# Side-chain swaps in a minibinder against a methionine–tRNA ligase domain

The target is the tRNA-binding domain of methionine–tRNA ligase from Borrelia turicatae.

Target sequence: FSEKVCLKVVQIKTIERNPDAEKLFILKLDDGTPDGKQIVSSLADYYKEEKLIGKHIIIVDNLKPAKFRGIKSEGMLIATEDENKNFKVIIVEDFKDNPIPGERII

Starting binder: GREALIEASFDSLIAILRREGGGDRAIRLIRSDPDERALAYRQLREAADQHATDEAFERFSESEDGRDDLFMIAQNFTLRAIFKGTTLTPWK

Here is the predicted structure of the unmutated complex.
């Protein structure tokens, strides 16, 4: 991957909803740092919160923070989309141990 | 009306992309790929749909929050241009 895009494994700790933006999840993430990260993503039509909380996902983490729909977002998640437009969030698993939040994708 | 405001937002999106590094690839993507152009308009319409009236959307579009929102859409398309031809997609 290019050095212009930094990808990291993070763990979803909590998900909040915004009633003014019904399609959005507000994800609080463990990124291996004490402060963590927050991102906003249009996932509500595809996933229930309980399917995602605790999961390890991949984010682009070298974006300027900005507000999306009025809510601070510090990254963007990575999904797969096949030729038939099937959308799936990428989940990271390690068959021996849990993934470590903050690991780079190289 | 609302469609005119959405077209103005699209023009602003293109203007942001012209200023930003990597934006030329995103502009070419949006102009050459009908699915990507449809996605851009859909994201702009979804922003408009958060507001009950055209006046509220217009005020939002002129606000700091509205400019940030449009910047995030532009950033999404720069990433999409980078990932073009892969099975990976940045998702906003």
């Amino acid at each position: 991957f290019s050095e212009k895009v930094c990808l990291k494994v993070v763990q979803i700790k909590t998900i909040e909803r915004n009633p003014d933006a019904e399609k959005l999840f507000i994800l609080k993430l463990d990124d291996g740092t004490p402060d963590g990260k927050q991102i906003v993503s249009s996932l509500a039509d595809y996933y229930k919160e309980e399917k995602l909380i605790g999961k390890h996902i991949i984010i682009v983490d070298n974006l300027k923070p900005a507000k999306f729909r009025g809510i601070k977002s510090e990254g963007m998640l990575i999904a797969t989309e096949d030729e038939n437009k099937n959308f799936k969030v990428i989940i990271v698993e390690d068959f021996k141990d849990n993934p470590i939040p903050g690991e780079r994708i190289i | 009306g609302r469609e005119a405001l959405i077209e103005a937002s699209f023009d602003s999106l293109i203007a942001i992309l012209r200023r930003e590094g990597g934006g030329d690839r995103a502009i070419r993507l949006i102009r050459s790929d009908p699915d990507e152009r449809a996605l851009a308009y859909r994201q702009l319409r979804e922003a408009a749909d958060q507001h009950a009236t055209d006046e509220a959307f217009e005020r939002f579009s002129e606000s700091e929050d509205g400019r940030d929102d449009l910047f995030m859409i532009a950033q999404n398309f720069t990433l999409r241009a980078i990932f073009k031809g892969t099975t990976l997609t940045p998702w906003k």

All structures and binding outcomes here are computational predictions, and none has been measured.

## The helical face

The first variant is Q50G/F83I, with the starting design as the running best. Binder Q50, in helix 3, only grazes target D20, A21 and R69, while F83, in helix 5, rests against target V5 and I78. Predicted affinity declines from the running best.

The complex cannot be modelled reliably. Glycine may loosen helix 3, and isoleucine may cover the hydrophobic patch less well than a ring, but the effects cannot be separated.

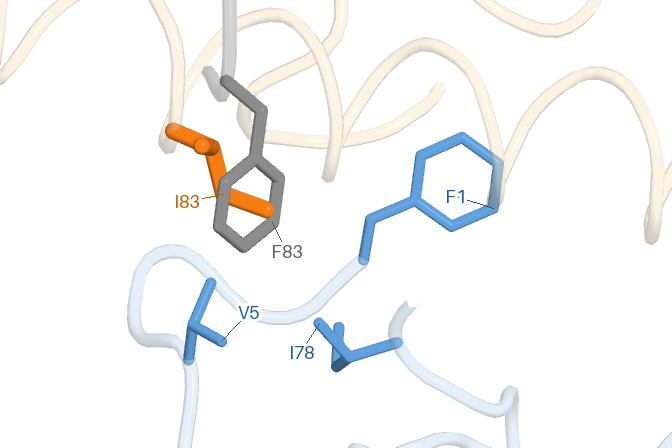
F83I beside target F1, V5 and I78, with the old side chain gray, the new one orange and target residues blue. Throughout, dashed lines are the polar contacts of just the one model drawn; the text goes by what most predictions agree on, which may be fewer bonds.

D68N changes a helix 5 aspartate that lies against target A66 and K67 and hydrogen-bonds to the K67 backbone. With D68N in place, predicted binding is weaker than for the running best.

No dependable binding geometry emerges. Asparagine has nearly the same shape and can still hydrogen-bond, so the missing negative charge beside the target lysine is a reasonable suspect.

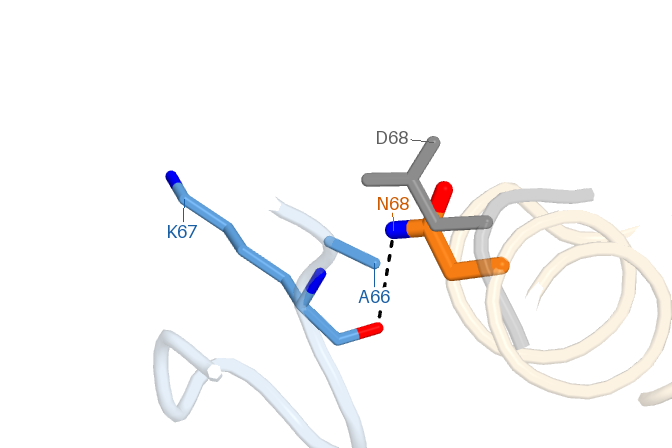
D68N with target A66 and K67.

Q50K puts a positive charge where the binder's glutamine skims target D20, A21 and R69. Swap it in and the design ends up a weaker binder in the prediction.

Its placement on the target is uncertain. Lysine could in principle pair with target D20, but repulsion from target R69 may outweigh that attraction.

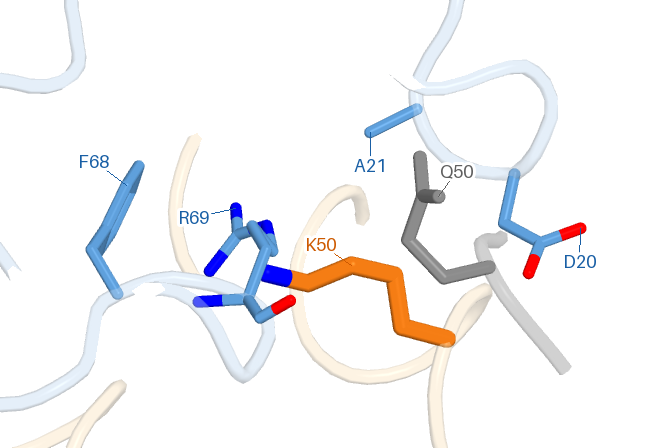
Q50K laid onto the earlier design's pose, with target D20, A21, F68 and R69.

I82F enlarges a helix 5 residue that touches target V5. Computed binding after this swap is worse than that of the running best.

The ring still meets V5, but distant contacts shift. Binder E20 gains a salt bridge to target K64, for example, while binder D65 loses its bridge to target K67 and binder Q43 its hydrogen bond to target R69. The extra bulk may nudge the binder into a poorer fit.

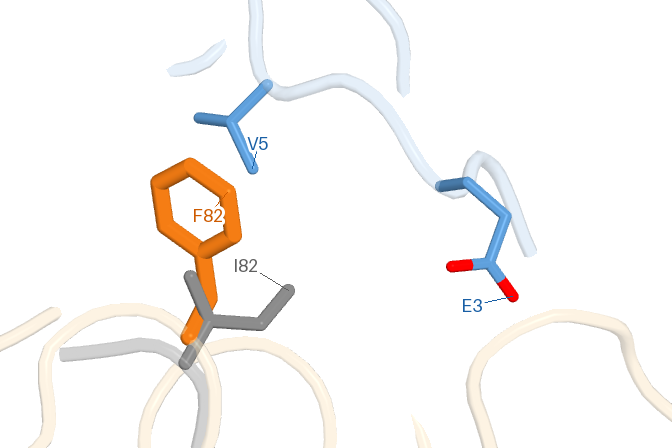
I82F near target E3 and V5.

D69V replaces a helix 5 aspartate that contacts target F68 and holds target R69 through both a salt bridge and a hydrogen bond to its backbone. The short version for D69V: worse predicted binding.

The model gives no trustworthy arrangement. Valine can make neither polar interaction, and its branching near the backbone suits helices poorly, so either could contribute.

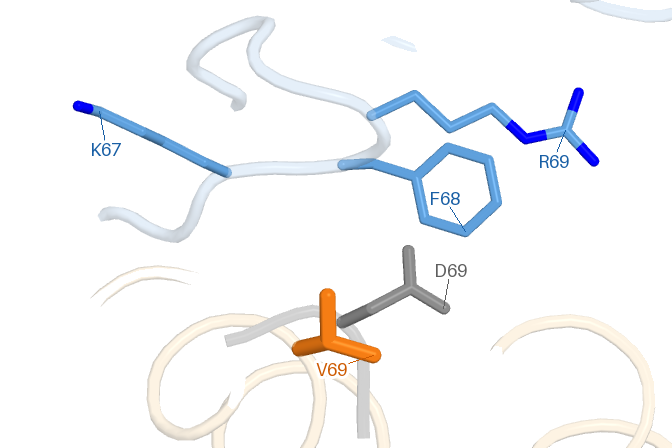
D69V alongside target K67, F68 and R69.

E46Q neutralizes the helix 3 glutamate that forms a salt bridge with target K23. The affinity estimate shows a decline from the running best.

The new contacts are unresolved. Because glutamine keeps the length and polarity of glutamate, the charge itself probably matters here.

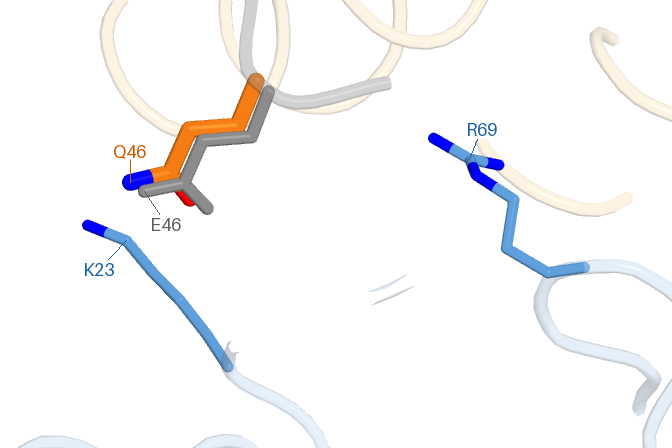
E46Q with target K23 and R69.

## Helix 5 and the C-terminal tail

D69T/W91I alters both the aspartate that holds target R69 and a tryptophan in the binder's strand. W91 lies against target Y46 and F87, hydrogen-bonds to the backbone of target S42, and pairs backbone to backbone with target L77. With both swaps in place, modelled binding is weaker than for the running best.

T69 gives up target F68 and R69 and merely brushes K67. I91 keeps the backbone pairing and contacts target L77, A79 and F87. Losing the aspartate is a plausible cause, given D69V, though this pair cannot settle it.

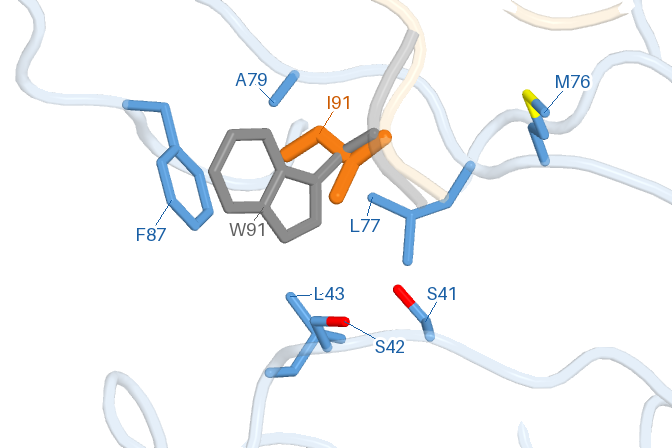
W91I among target S41, S42, L43, M76, L77, A79 and F87.

K92R changes the binder's last residue, which lies against target F68 and M76 and hydrogen-bonds with target V40, S42 and S73. Swap in arginine and the design is expected to bind much like the running best, so lysine stays.

R92 keeps target F68 and adds a backbone hydrogen bond with S42, but lets go of V40, S73 and M76. These changes may cancel, or the lysine's side-chain hydrogen bonds may be worth little.

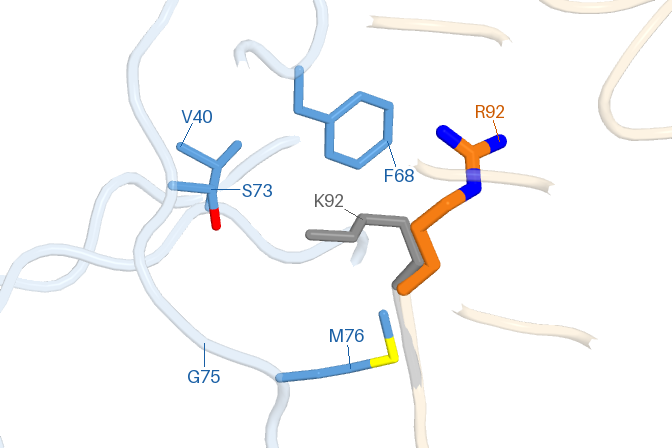
K92R with target V40, F68, S73, G75 and M76.

D68F puts an aromatic ring in place of the binder aspartate that sits against target A66 and K67. Predicted binding afterward is far worse than that of the running best.

The binder cannot be placed with confidence. As with D68N the charge is gone, and the larger penalty may reflect added bulk and a side chain unable to hydrogen-bond to the target backbone.

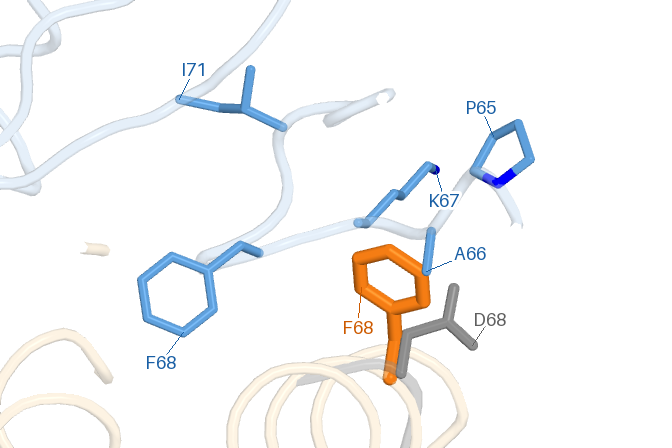
D68F laid onto the earlier design's pose, with target P65, A66, K67, F68 and I71.

Q75R/K92L combines a swap in helix 5, where Q75 touches target L63, with replacement of the terminal lysine beside target F68 and M76. In short, the prediction is far better binding, and this variant becomes the running best.

R75 keeps target L63, reaches M76 and hydrogen-bonds to the K64 backbone. L92 retains target F68 and M76, while its backbone bonds with S42. Binder F71 and I73 also pick up target A66 and F68, respectively, although some contacts of binder D65 and D68 drop away. Arginine's long stem can cover nonpolar surface while its tip reaches a carbonyl, and leucine avoids the cost of partly burying a charged side chain. Either swap, or both, could drive the gain.

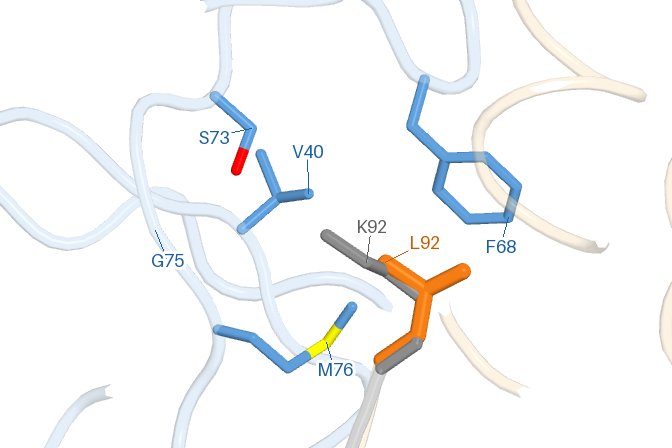
K92L beside target V40, F68, S73, G75 and M76.

W91Y/L92Q, built on that new background, changes the tryptophan against target Y46 and F87 and the leucine against target F68 and M76. Computed affinity falls steeply from the running best.

Y91 keeps the strand pairing and touches target S42, L43, L77 and F87, but not Y46. Q92 retains only target F68, losing M76 and the bonds to S42. A poorly anchored terminus could explain the drop, though the tyrosine may share responsibility.

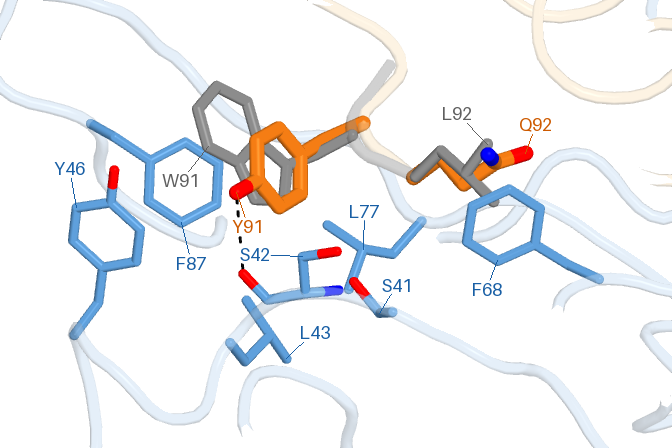
W91Y/L92Q with target S41, S42, L43, Y46, F68, L77 and F87.

## The strand pairing and the interface rim

P90Y replaces the proline in the binder's strand, which in the running best leans on target I78. With tyrosine in place, predicted binding is far weaker.

There is no reliable model of this complex. Proline may hold the tail in a shape suited to pairing, and the much larger tyrosine may not fit against the target's strand.

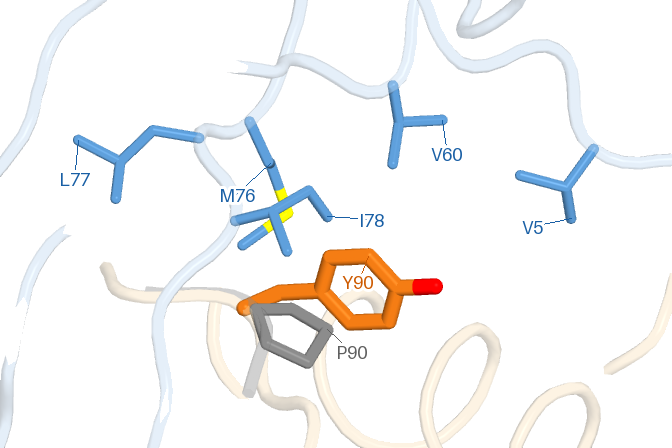
P90Y near target V5, V60, M76, L77 and I78.

W91I now comes alone, removing the ring that contacts target Y46 and F87 and hydrogen-bonds to the S42 backbone. Swap it in and the design ends up a stronger predicted binder. It becomes the running best, carrying Q75R/K92L along.

I91 keeps its backbone bonds to target S41 and L77 and nestles against L77, A79 and F87, while binder R80 gains a salt bridge with target E81. Isoleucine favors strand geometry and seems to suit this hydrophobic surface. That also points toward D69T as the liability in D69T/W91I, although the backgrounds differ.

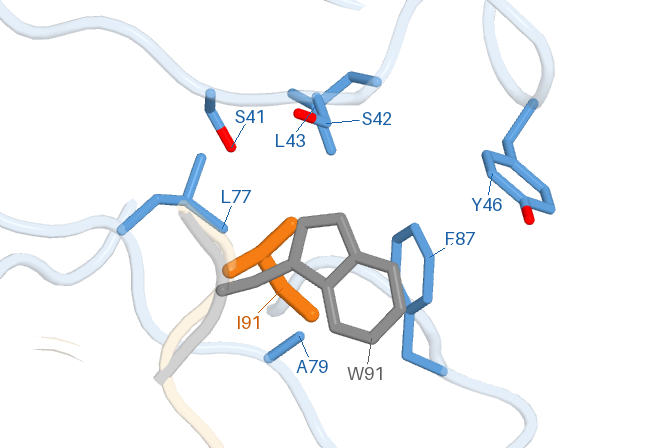
W91I amid target S41, S42, L43, Y46, L77, A79 and F87.

T87G removes the side chain from the loop residue just before the binder's strand, which shares a backbone hydrogen bond with target E81. Modelled binding after T87G is on par with that of the running best, and the swap is not kept.

Glycine makes the same bond, which suggests that the backbone does the work at this position.

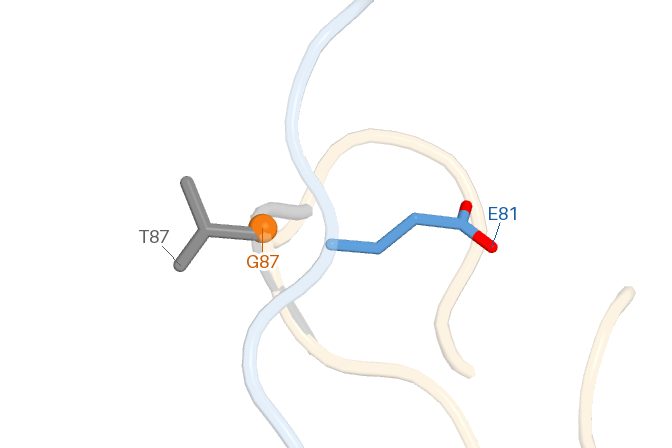
T87G next to target E81.

A47I enlarges a helix 3 alanine that is just within reach of target R69. The short version: likely no change in predicted binding, so alanine stays.

I47 only skirts target F68 and R69, probably burying too little surface to help. Elsewhere, binder E46 and D69 lose their salt bridges to target R69, while binder E20, F71 and A74 gain contact with target F1, possibly an even trade.

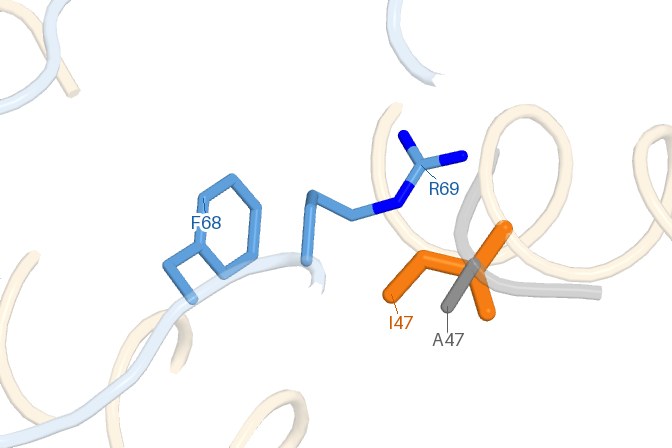
A47I with target F68 and R69.

L88R brings a charge to the binder strand position that rests on target I78. Predicted affinity shows a large decline from the running best.

R88 makes only glancing contact with target L7, I78, A79 and I90. These neighbors are all nonpolar, so the swap probably sacrifices close packing without offering the charge a partner.

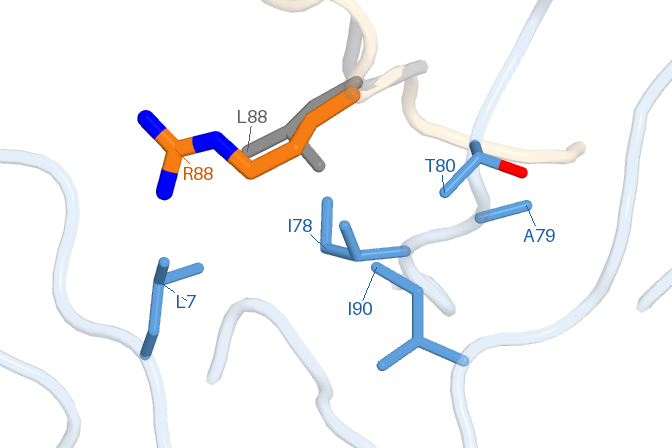
L88R among target L7, I78, A79, T80 and I90.

T89H changes the strand threonine that pairs with the backbone of target A79 and lies against A79 and E81. With T89H in place, computed binding is far weaker than for the running best.

H89 keeps the backbone bond and the contact with target E81 but no longer fits against A79, and binder R80 loses its salt bridge to E81. The compact, strand-favoring threonine probably suits this space better than a ring.

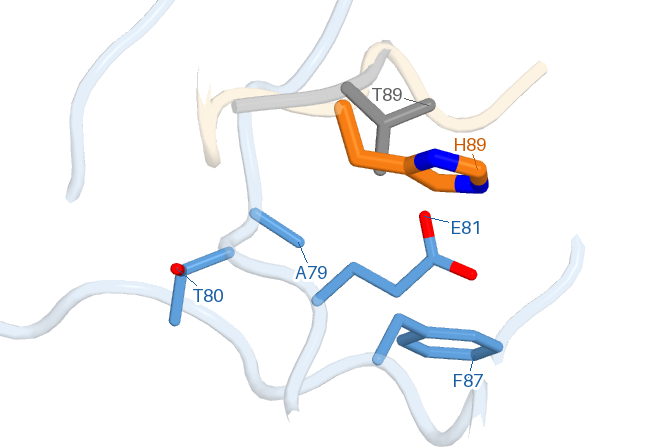
T89H beside target A79, T80, E81 and F87.

## The whole interface

The best design overall is Q75R/W91I/K92L. Its predicted binding is far better than that of the start, and its interface is modelled with confidence.

Final binder: GREALIEASFDSLIAILRREGGGDRAIRLIRSDPDERALAYRQLREAADQHATDEAFERFSESEDGRDDLFMIARNFTLRAIFKGTTLTPIL

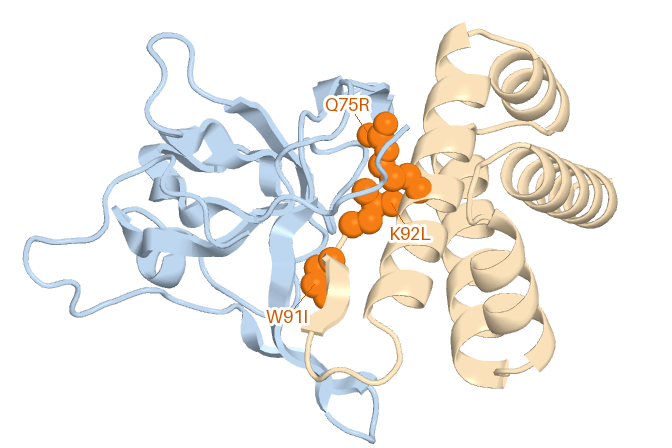
The final complex, with the target pale blue, the binder pale orange and the side chains that differ from the start as orange spheres.

The predictions favor a binder whose tail pairs with the target backbone along L77, A79 and E81 and presents compact, mostly nonpolar side chains: leucine at 88, threonine at 89, proline at 90 and isoleucine at 91. Leucine at binder position 92 and arginine at 75 are favored as a pair, together covering target L63, F68 and M76.

On the helices, the predictions favor acidic side chains at binder positions 46, 68 and 69, facing target K23, K67 and R69. Binder I82 and F83 supply hydrophobic contact around target V5 and I78. Binder positions 47 and 87 tolerate the swaps tried without benefiting from them.

By the same predictions, the things to avoid in the binder are neutralizing those acids, adding positive charge at 50 or 88, and putting aromatic rings at 68, 82, 89 or 90.